The target is a thioredoxin family protein from Gammaproteobacteria.

Target sequence: MPIIKHLDQQSFTEALFNPEQQGQIAIIYFSASWCQPCKNMQPIFEQLPLYLDSSAINFGIVDIAQSPTLAPMYGIKSVPSIALFNDSRLVAIVAGEVSLQHAITKIRSALPID

Starting minibinder sequence: VKKSLEGRSKKEFEEYIELALSAFRNAKNPEDHKKAQREILAVLRDYKDVSGDKKLFEESKARAKQ

Folding the sequences together gives this model.
């Protein structure tokens, strides 16, 4: 199973790039540990690698208190949010508490993955 | 945290504060409420230290303690 990494500023940047792979896909969960909706949504986020073709996808979690400017840099205005990156570019955001199926559907519509 | 704040604009930091305060309203139990306050204040203090913006610190601190 792919590993979901808890990211800091540098490892977040590394998750967006793979110099040996064009079009690196990264799916990043922005969260706060004291936010109840974030606690509710985290197990749904953590299930995503089981339902996506995850071999080439970097999954990560950003705590907004530990990396306070990452969300603003990408225009993410709320937590919880799942940010979808293709080739280091933000292409979509799945905001709020959503079902596993809703998240999968949105992700497949926004990213070139099966 | 201070390294992640270096070189960032005041606007980006103000957006973090709004995000954090909005999320703080979703801390439902006393432990999460206290953790949220502690973490928000730590980031505010770090930004004051790297930016010198004491006014933003005092204003945001007051909001986080309400």
């Amino acid at each position: 199973m792919p590993i979901i990494k808890h990211l800091d500023q540098q490892s977040f940047t590394e998750a967006l790039f793979n110099p040996e792979q064009q079009g690196q896909i990264a799916i990043i969960y922005f969260s706060a540990s004291w936010c109840q909706p974030c606690k509710n949504m985290q197990p749904i986020f953590e299930q995503l690698p089981l339902y996506l073709d995850s071999s080439a996808i970097n999954f990560g979690i950003v705590d907004i208190a530990q990396s306070p400017t990452l969300a603003p840099m990408y225009g993410i205005k709320s937590v919880p949010s799942i940010a979808l990156f293709n080739d280091s570019r933000l292409v979509a955001i799945v905001a709020g508490e959503v079902s596993l199926q809703h998240a999968i559907t949105k992700i497949r519509s926004a990213l070139p993955i099966d | 945290v201070k390294k992640s704040l270096e070189g960032r604009s005041k606007k980006e930091f103000e957006e973090y504060i709004e995000l954090a305060l909005s999320a703080f309203r979703n801390a439902k139990n006393p432990e999460d409420h206290k953790k949220a306050q502690r973490e928000i204040l730590a980031v505010l203090r770090d930004y004051k230290d790297v930016s010198g913006d004491k006014k933003l610190f005092e204003e945001s601190k007051a909001r986080a303690k309400q």

All structures and outcomes here are computed predictions, untested by experiment.

## Mutant 1

Problem: After K35W+E39L, does the binder bind the target more or less avidly?

Solution: Far less avidly, by prediction, so the starting design remains the parent. In its second helix, K35 hydrogen-bonds to target S33 and E39 to target W34. Hydrophobic replacements probably forfeit these bonds, but the mutant cannot be placed reliably.

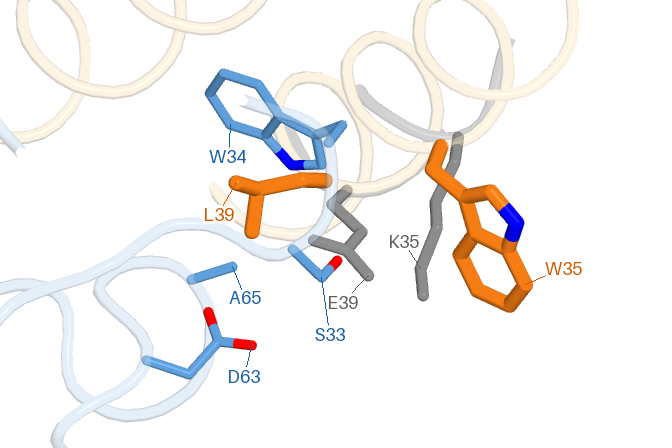
K35W+E39L overlaid on the parent's pose, with old side chains gray, new ones orange, and target S33, W34, D63 and A65 blue. Each close-up shows one of several predicted models, with close polar atoms joined by dashes; a bond that most other predictions lack is treated as absent in the text.

## Mutant 2

Problem: Does R8P+A36K weaken the interaction with the target?

Solution: Yes, the predicted interaction weakens. The parent's loop residue R8 rests on target T69 and M73, and A36, in helix 2, on target W34. Proline may distort the loop or lysine crowd that tryptophan, though the new pose is uncertain.

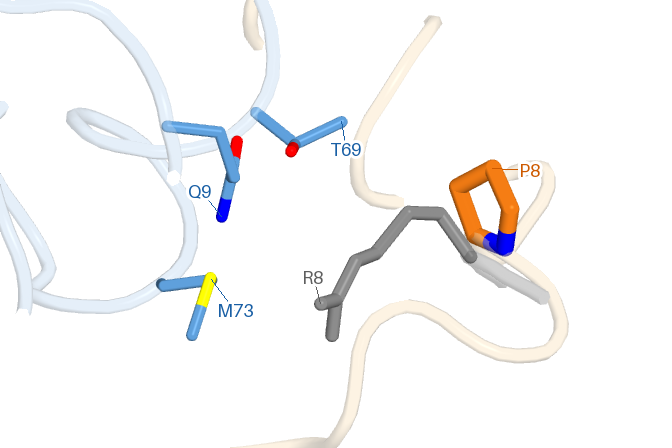
R8P overlaid on the parent's pose, near target Q9, T69 and M73.

## Mutant 3

Problem: Weaker or stronger: the binder with Y16W+A36G?

Solution: Far stronger, as modelled, and it becomes the parent. In helix 1, Y16 lay against target I64 and P68, whereas W16 hydrogen-bonds to the I64 backbone and covers A65 and P68. Binder G36 only grazes target W34, which binder F24 now reaches. The indole's bond, extra room for W34, or both may explain the gain.

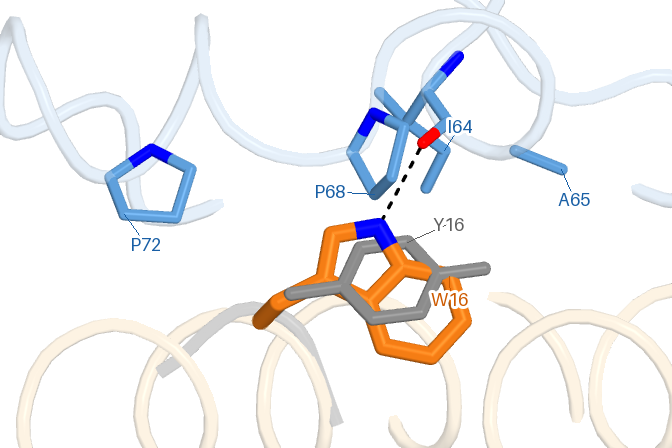
Y16W beside target I64, A65, P68 and P72.

## Mutant 4

Problem: After E12K+F24L, is binding more or less avid?

Solution: More avid, the prediction suggests, making this the new parent. In helix 1, E12 hardly reached target P72, while K12 lies against it and donates a hydrogen bond to its backbone, which glutamate cannot do. Binder L24 keeps phenylalanine's contact with target W34. The new bond is a plausible cause, but neither edit is tested alone.

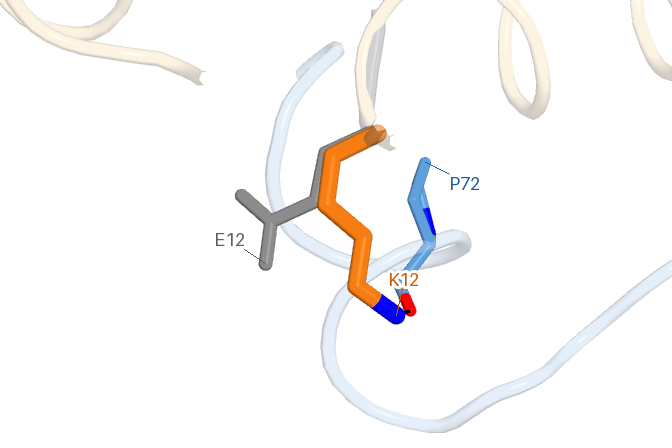
E12K beside target P72.

## Mutant 5

Problem: Does V1N+A23V weaken the interaction?

Solution: No, predicted binding is essentially unaffected, and the parent stays. At the binder's tip, N1 largely lets go of target Q66 and P68. In helix 1, V23 adds target C35 to alanine's W34 contact, but binder N26 loses its backbone bond to target Q36. Gains and losses may cancel.

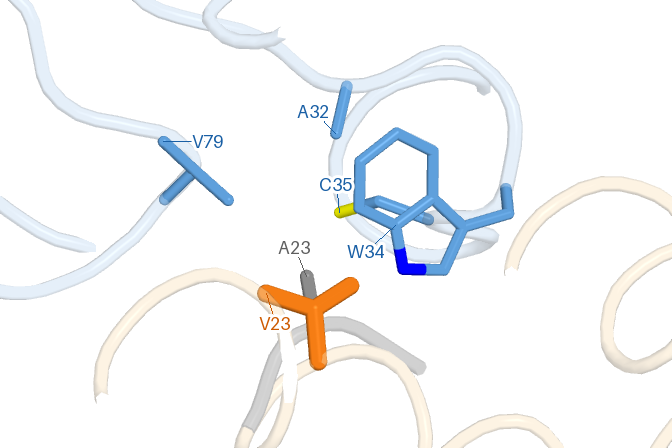
A23V among target A32, W34, C35 and V79.

## Mutant 6

Problem: Weaker or stronger: the binder with S4D+A23V?

Solution: Neither, as computed. Binder loop residue D4 meets target Q9, which serine only brushed. Binder V23 again reaches target C35 while N26 releases target Q36 and P37, suggesting that this trade follows the valine.

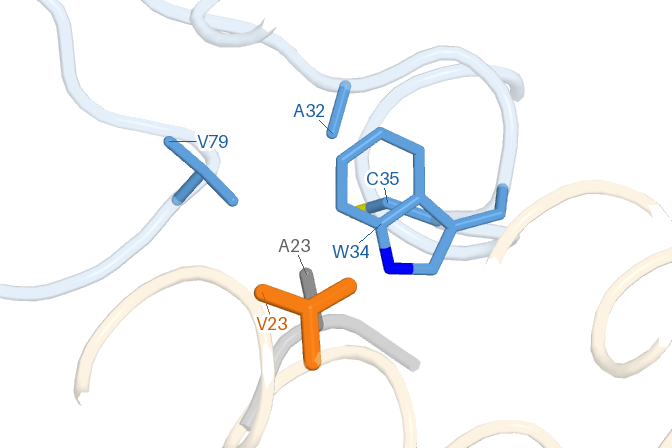
A23V beside target W34, C35 and V79.

## Mutant 7

Problem: After V1N+S4D, does the binder hold on more or less avidly?

Solution: Apparently neither; predicted binding looks unchanged. Binder N1 swaps valine's packing against target Q66 and P68 for a bond between its backbone and Q66's, and binder D4 again meets target Q9. This end of the loop seems tolerant of polar residues.

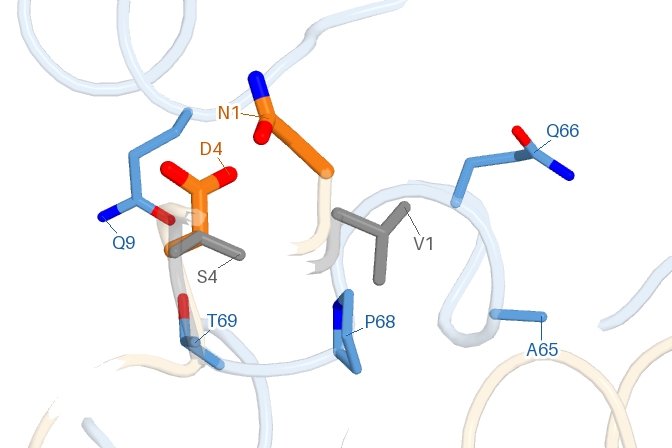
V1N+S4D near target Q9, Q66 and P68.

## Mutant 8

Problem: Does A23G+L24Q weaken the interaction?

Solution: Yes, it weakens the modelled interaction. Both helix 1 positions sat against target W34, and both now scarcely reach it. Losing nonpolar cover for that ring is a likely cost, and glycine may also loosen the helix.

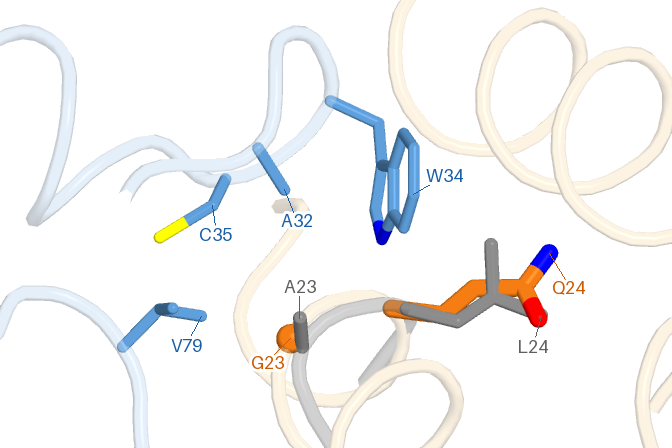
A23G+L24Q near target W34, C35 and V79.

## Mutant 9

Problem: Weaker or stronger: the binder with E15F+A23E?

Solution: Neither, by prediction. In helix 1, E15 only skimmed target P72, whereas F15 spreads over target P72, G75, I76 and K77. Binder E23 keeps target W34 and adds V79. However, binder L19 loses V79 and binder N26 its backbone bond, perhaps offsetting the added surface.

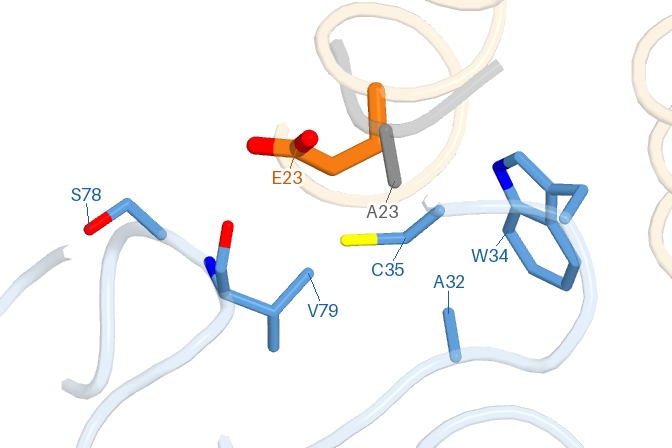
A23E among target W34, C35, S78 and V79.

## Mutant 10

Problem: After R8M+K28R, is binding more or less avid?

Solution: Neither, it seems; computed binding holds level. Binder M8 keeps arginine's contact with target T69 and adds P72, while binder R28 leans on target Q36 as lysine did. Both sit in loops, and position 8 appears not to need its charge.

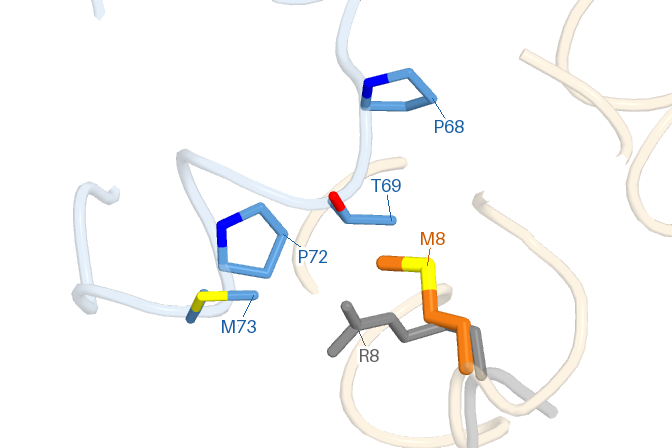
R8M near target T69, P72 and M73.

## Mutant 11

Problem: Does A23V+N26Q weaken the interaction?

Solution: No, it is predicted to change little. Binder V23 again adds target C35, while Q26, in helix 1, gives up asparagine's hold on target Q36 and P37. That hold seems dispensable, at least alongside the valine.

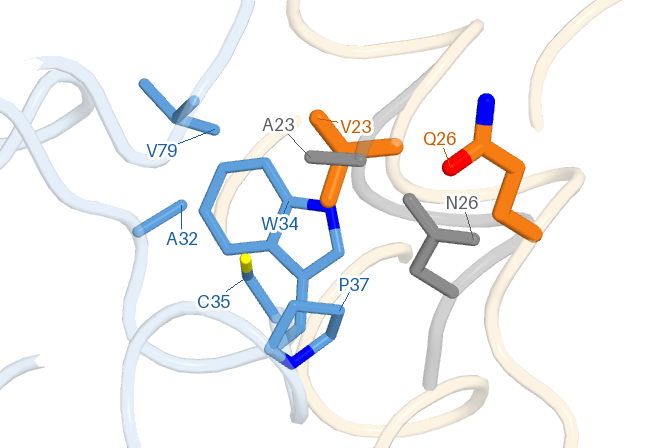
A23V+N26Q near target W34, C35 and P37.

## Mutant 12

Problem: Weaker or stronger: the binder with L19Y+N26I?

Solution: Much weaker, as modelled. In helix 1, L19 nestles among target I64, K77, S78 and V79; tyrosine keeps these, adding A71 and a bond to the S78 backbone. Yet binder I26 lacks the backbone bond to target Q36, and binder W16 and L24 lose target A65 and W34 respectively. The larger ring may prop the helix away, though isoleucine could share the blame.

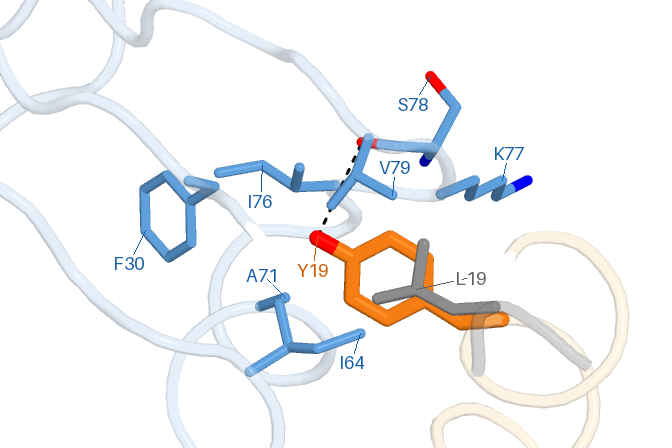
L19Y among target I64, A71, K77, S78 and V79.

## Mutant 13

Problem: After V1D+A20F, does the binder bind more or less avidly?

Solution: Less avidly, the prediction suggests. Binder D1 trades valine's packing for a backbone bond to target Q66, as N1 did harmlessly. In helix 1, A20 made little contact, but F20 presses on target W34, I64 and A65, while binder W16 loses A65. The added ring may compete with its neighbours for space.

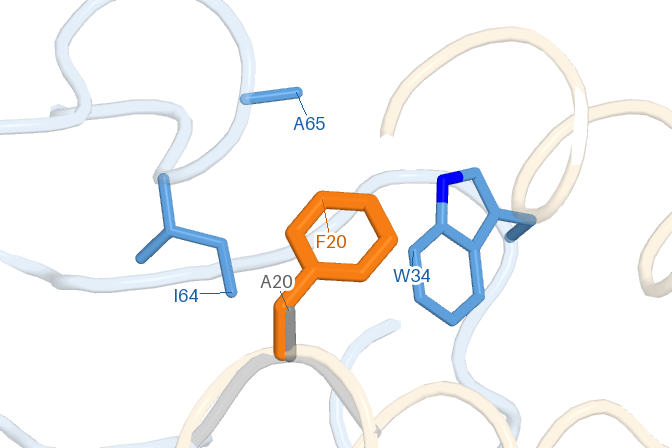
A20F beside target W34, I64 and A65.

## Mutant 14

Problem: Does L19M+D32T weaken the interaction?

Solution: No, the computed interaction is about the same. Binder M19 takes leucine's place, gaining target A71 and losing V79; a flexible nonpolar chain evidently fits. In helix 2, T32 replaces aspartate's salt bridge to target K39 with a hydrogen bond and touches target W34, which may compensate.

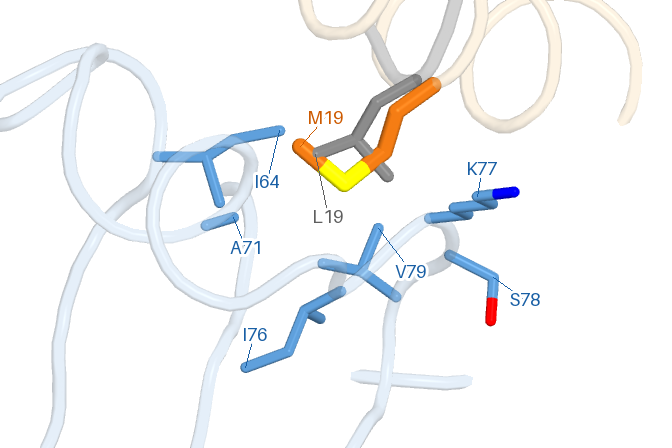
L19M among target I64, A71, K77, S78 and V79.

## Mutant 15

Problem: Weaker or stronger: the binder with S4D+N26Q?

Solution: Neither, by prediction. Binder D4 gains target Q9, and this time binder Q26 preserves the contacts with target Q36 and P37 while bonding to the target V79 backbone. The contacts do not explain why these additions bring no gain.

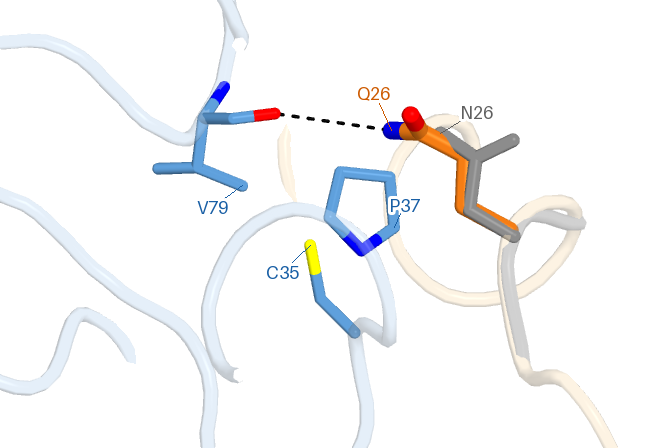
N26Q near target C35, P37 and V79.

## Mutant 16

Problem: After W16Y+D32T, is binding more or less avid?

Solution: Less avid, as modelled. Binder Y16 lies on target I64, A65 and P68 but lacks tryptophan's bond to the I64 backbone and its reach to P72. Binder T32 touches target W34 and loses K39. Since D32T was tolerated alongside L19M, tyrosine is the likelier cause.

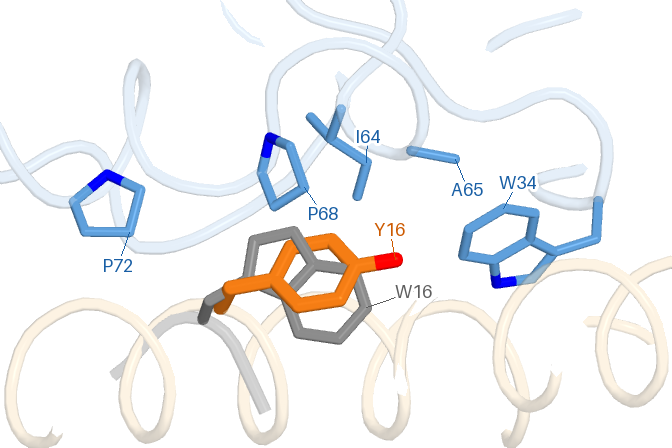
W16Y beside target I64, A65, P68 and P72.

## Mutant 17

Problem: Does W16Y+K35T weaken the interaction?

Solution: Yes, predicted binding falls. Binder position 35 hardly engages the target as either lysine or threonine, whereas Y16 again lacks the bond to target I64. Two losses sharing W16Y point to the value of the indole.

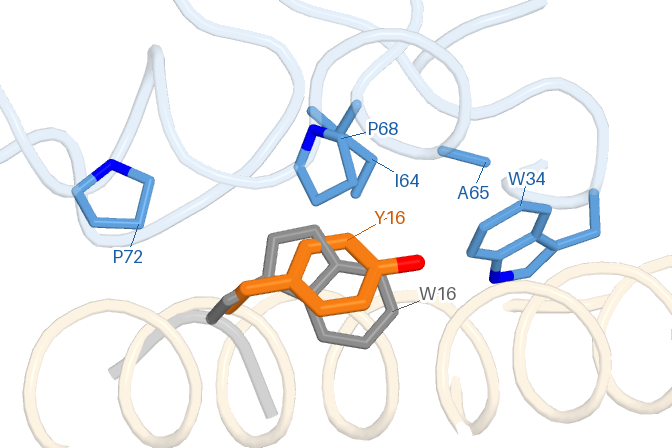
W16Y with target W34, I64, A65, P68 and P72.

## Mutant 18

Problem: Weaker or stronger: the binder with K28L+V43F?

Solution: Far weaker, as computed. Binder L28 still meets target Q36. In helix 2, V43 fitted against target A65 and P68, but F43 keeps only P68, and binder V1 and L5 lose target Q66 and P68 respectively. The ring is probably too bulky here, although the edits are not separated.

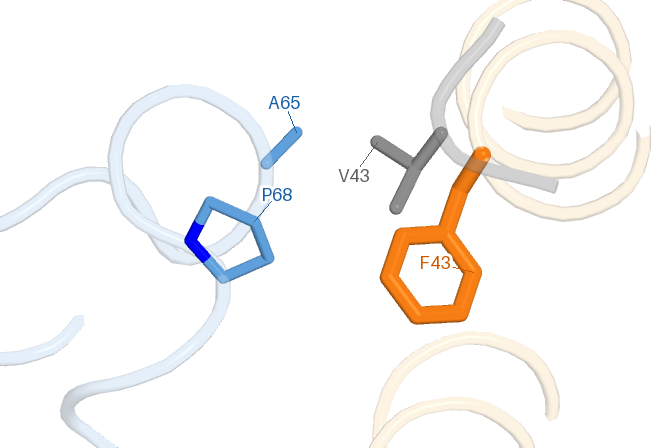
V43F beside target A65 and P68.

## Mutant 19

Problem: After K35D+G36K, does the binder bind more or less avidly?

Solution: Far less avidly, by prediction. Binder D35 loses lysine's faint contact with target S33. Binder K36 puts a long, charged chain against target W34 where glycine left room, and binder N26 and K28 lose contacts with target Q36. Both mutants with K36 fare poorly, suggesting crowding, though each carries another edit.

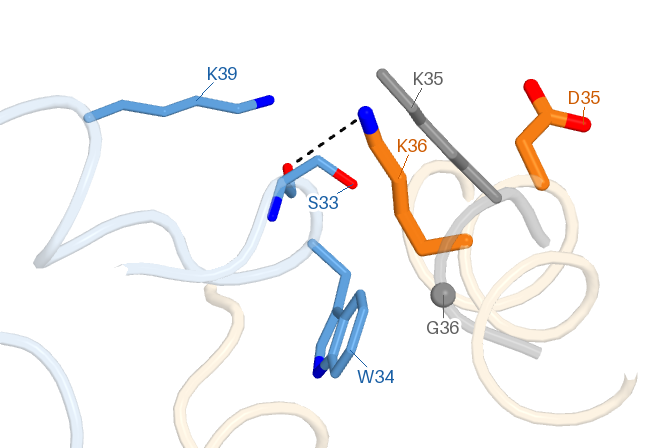
K35D+G36K near target S33, W34 and K39.

## What the target wants

The best design is mutant 4, which carries E12K+Y16W+F24L+A36G and is predicted to bind far better than the start.

Its sequence: VKKSLEGRSKKKFEEWIELALSALRNAKNPEDHKKGQREILAVLRDYKDVSGDKKLFEESKARAKQ

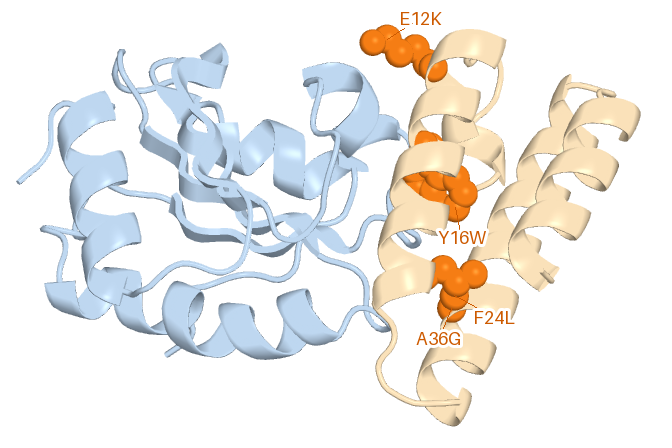
The final complex, with the target pale blue, the binder pale orange and side chains that differ from the start as orange spheres.

The predictions favor a binder that fits closely around target W34 and along the target's I64 to P72 stretch. On that stretch, they prefer tryptophan at binder position 16 and, less certainly, lysine at 12, each combining packing with a hydrogen bond to the target's backbone. Leucine or methionine suits binder position 19, and compact valine suits 43.

Around target W34, they favor nonpolar cover from binder A23, L24 and I40, with small residues at 20 and 36. Binder E39 is probably worth keeping for its hydrogen bond to target S33, despite lying near the like charge of target D63. Binder positions 1, 4, 8 and 15 accept some variation without predicted gain, and 23 also takes valine or glutamate.

With the caution that every edit was tested in a pair, the predictions argue against stripping cover from target W34, against lysine at binder position 36, and against aromatic rings at 19, 20 or 43, where added bulk seems to cost neighbouring residues their contacts.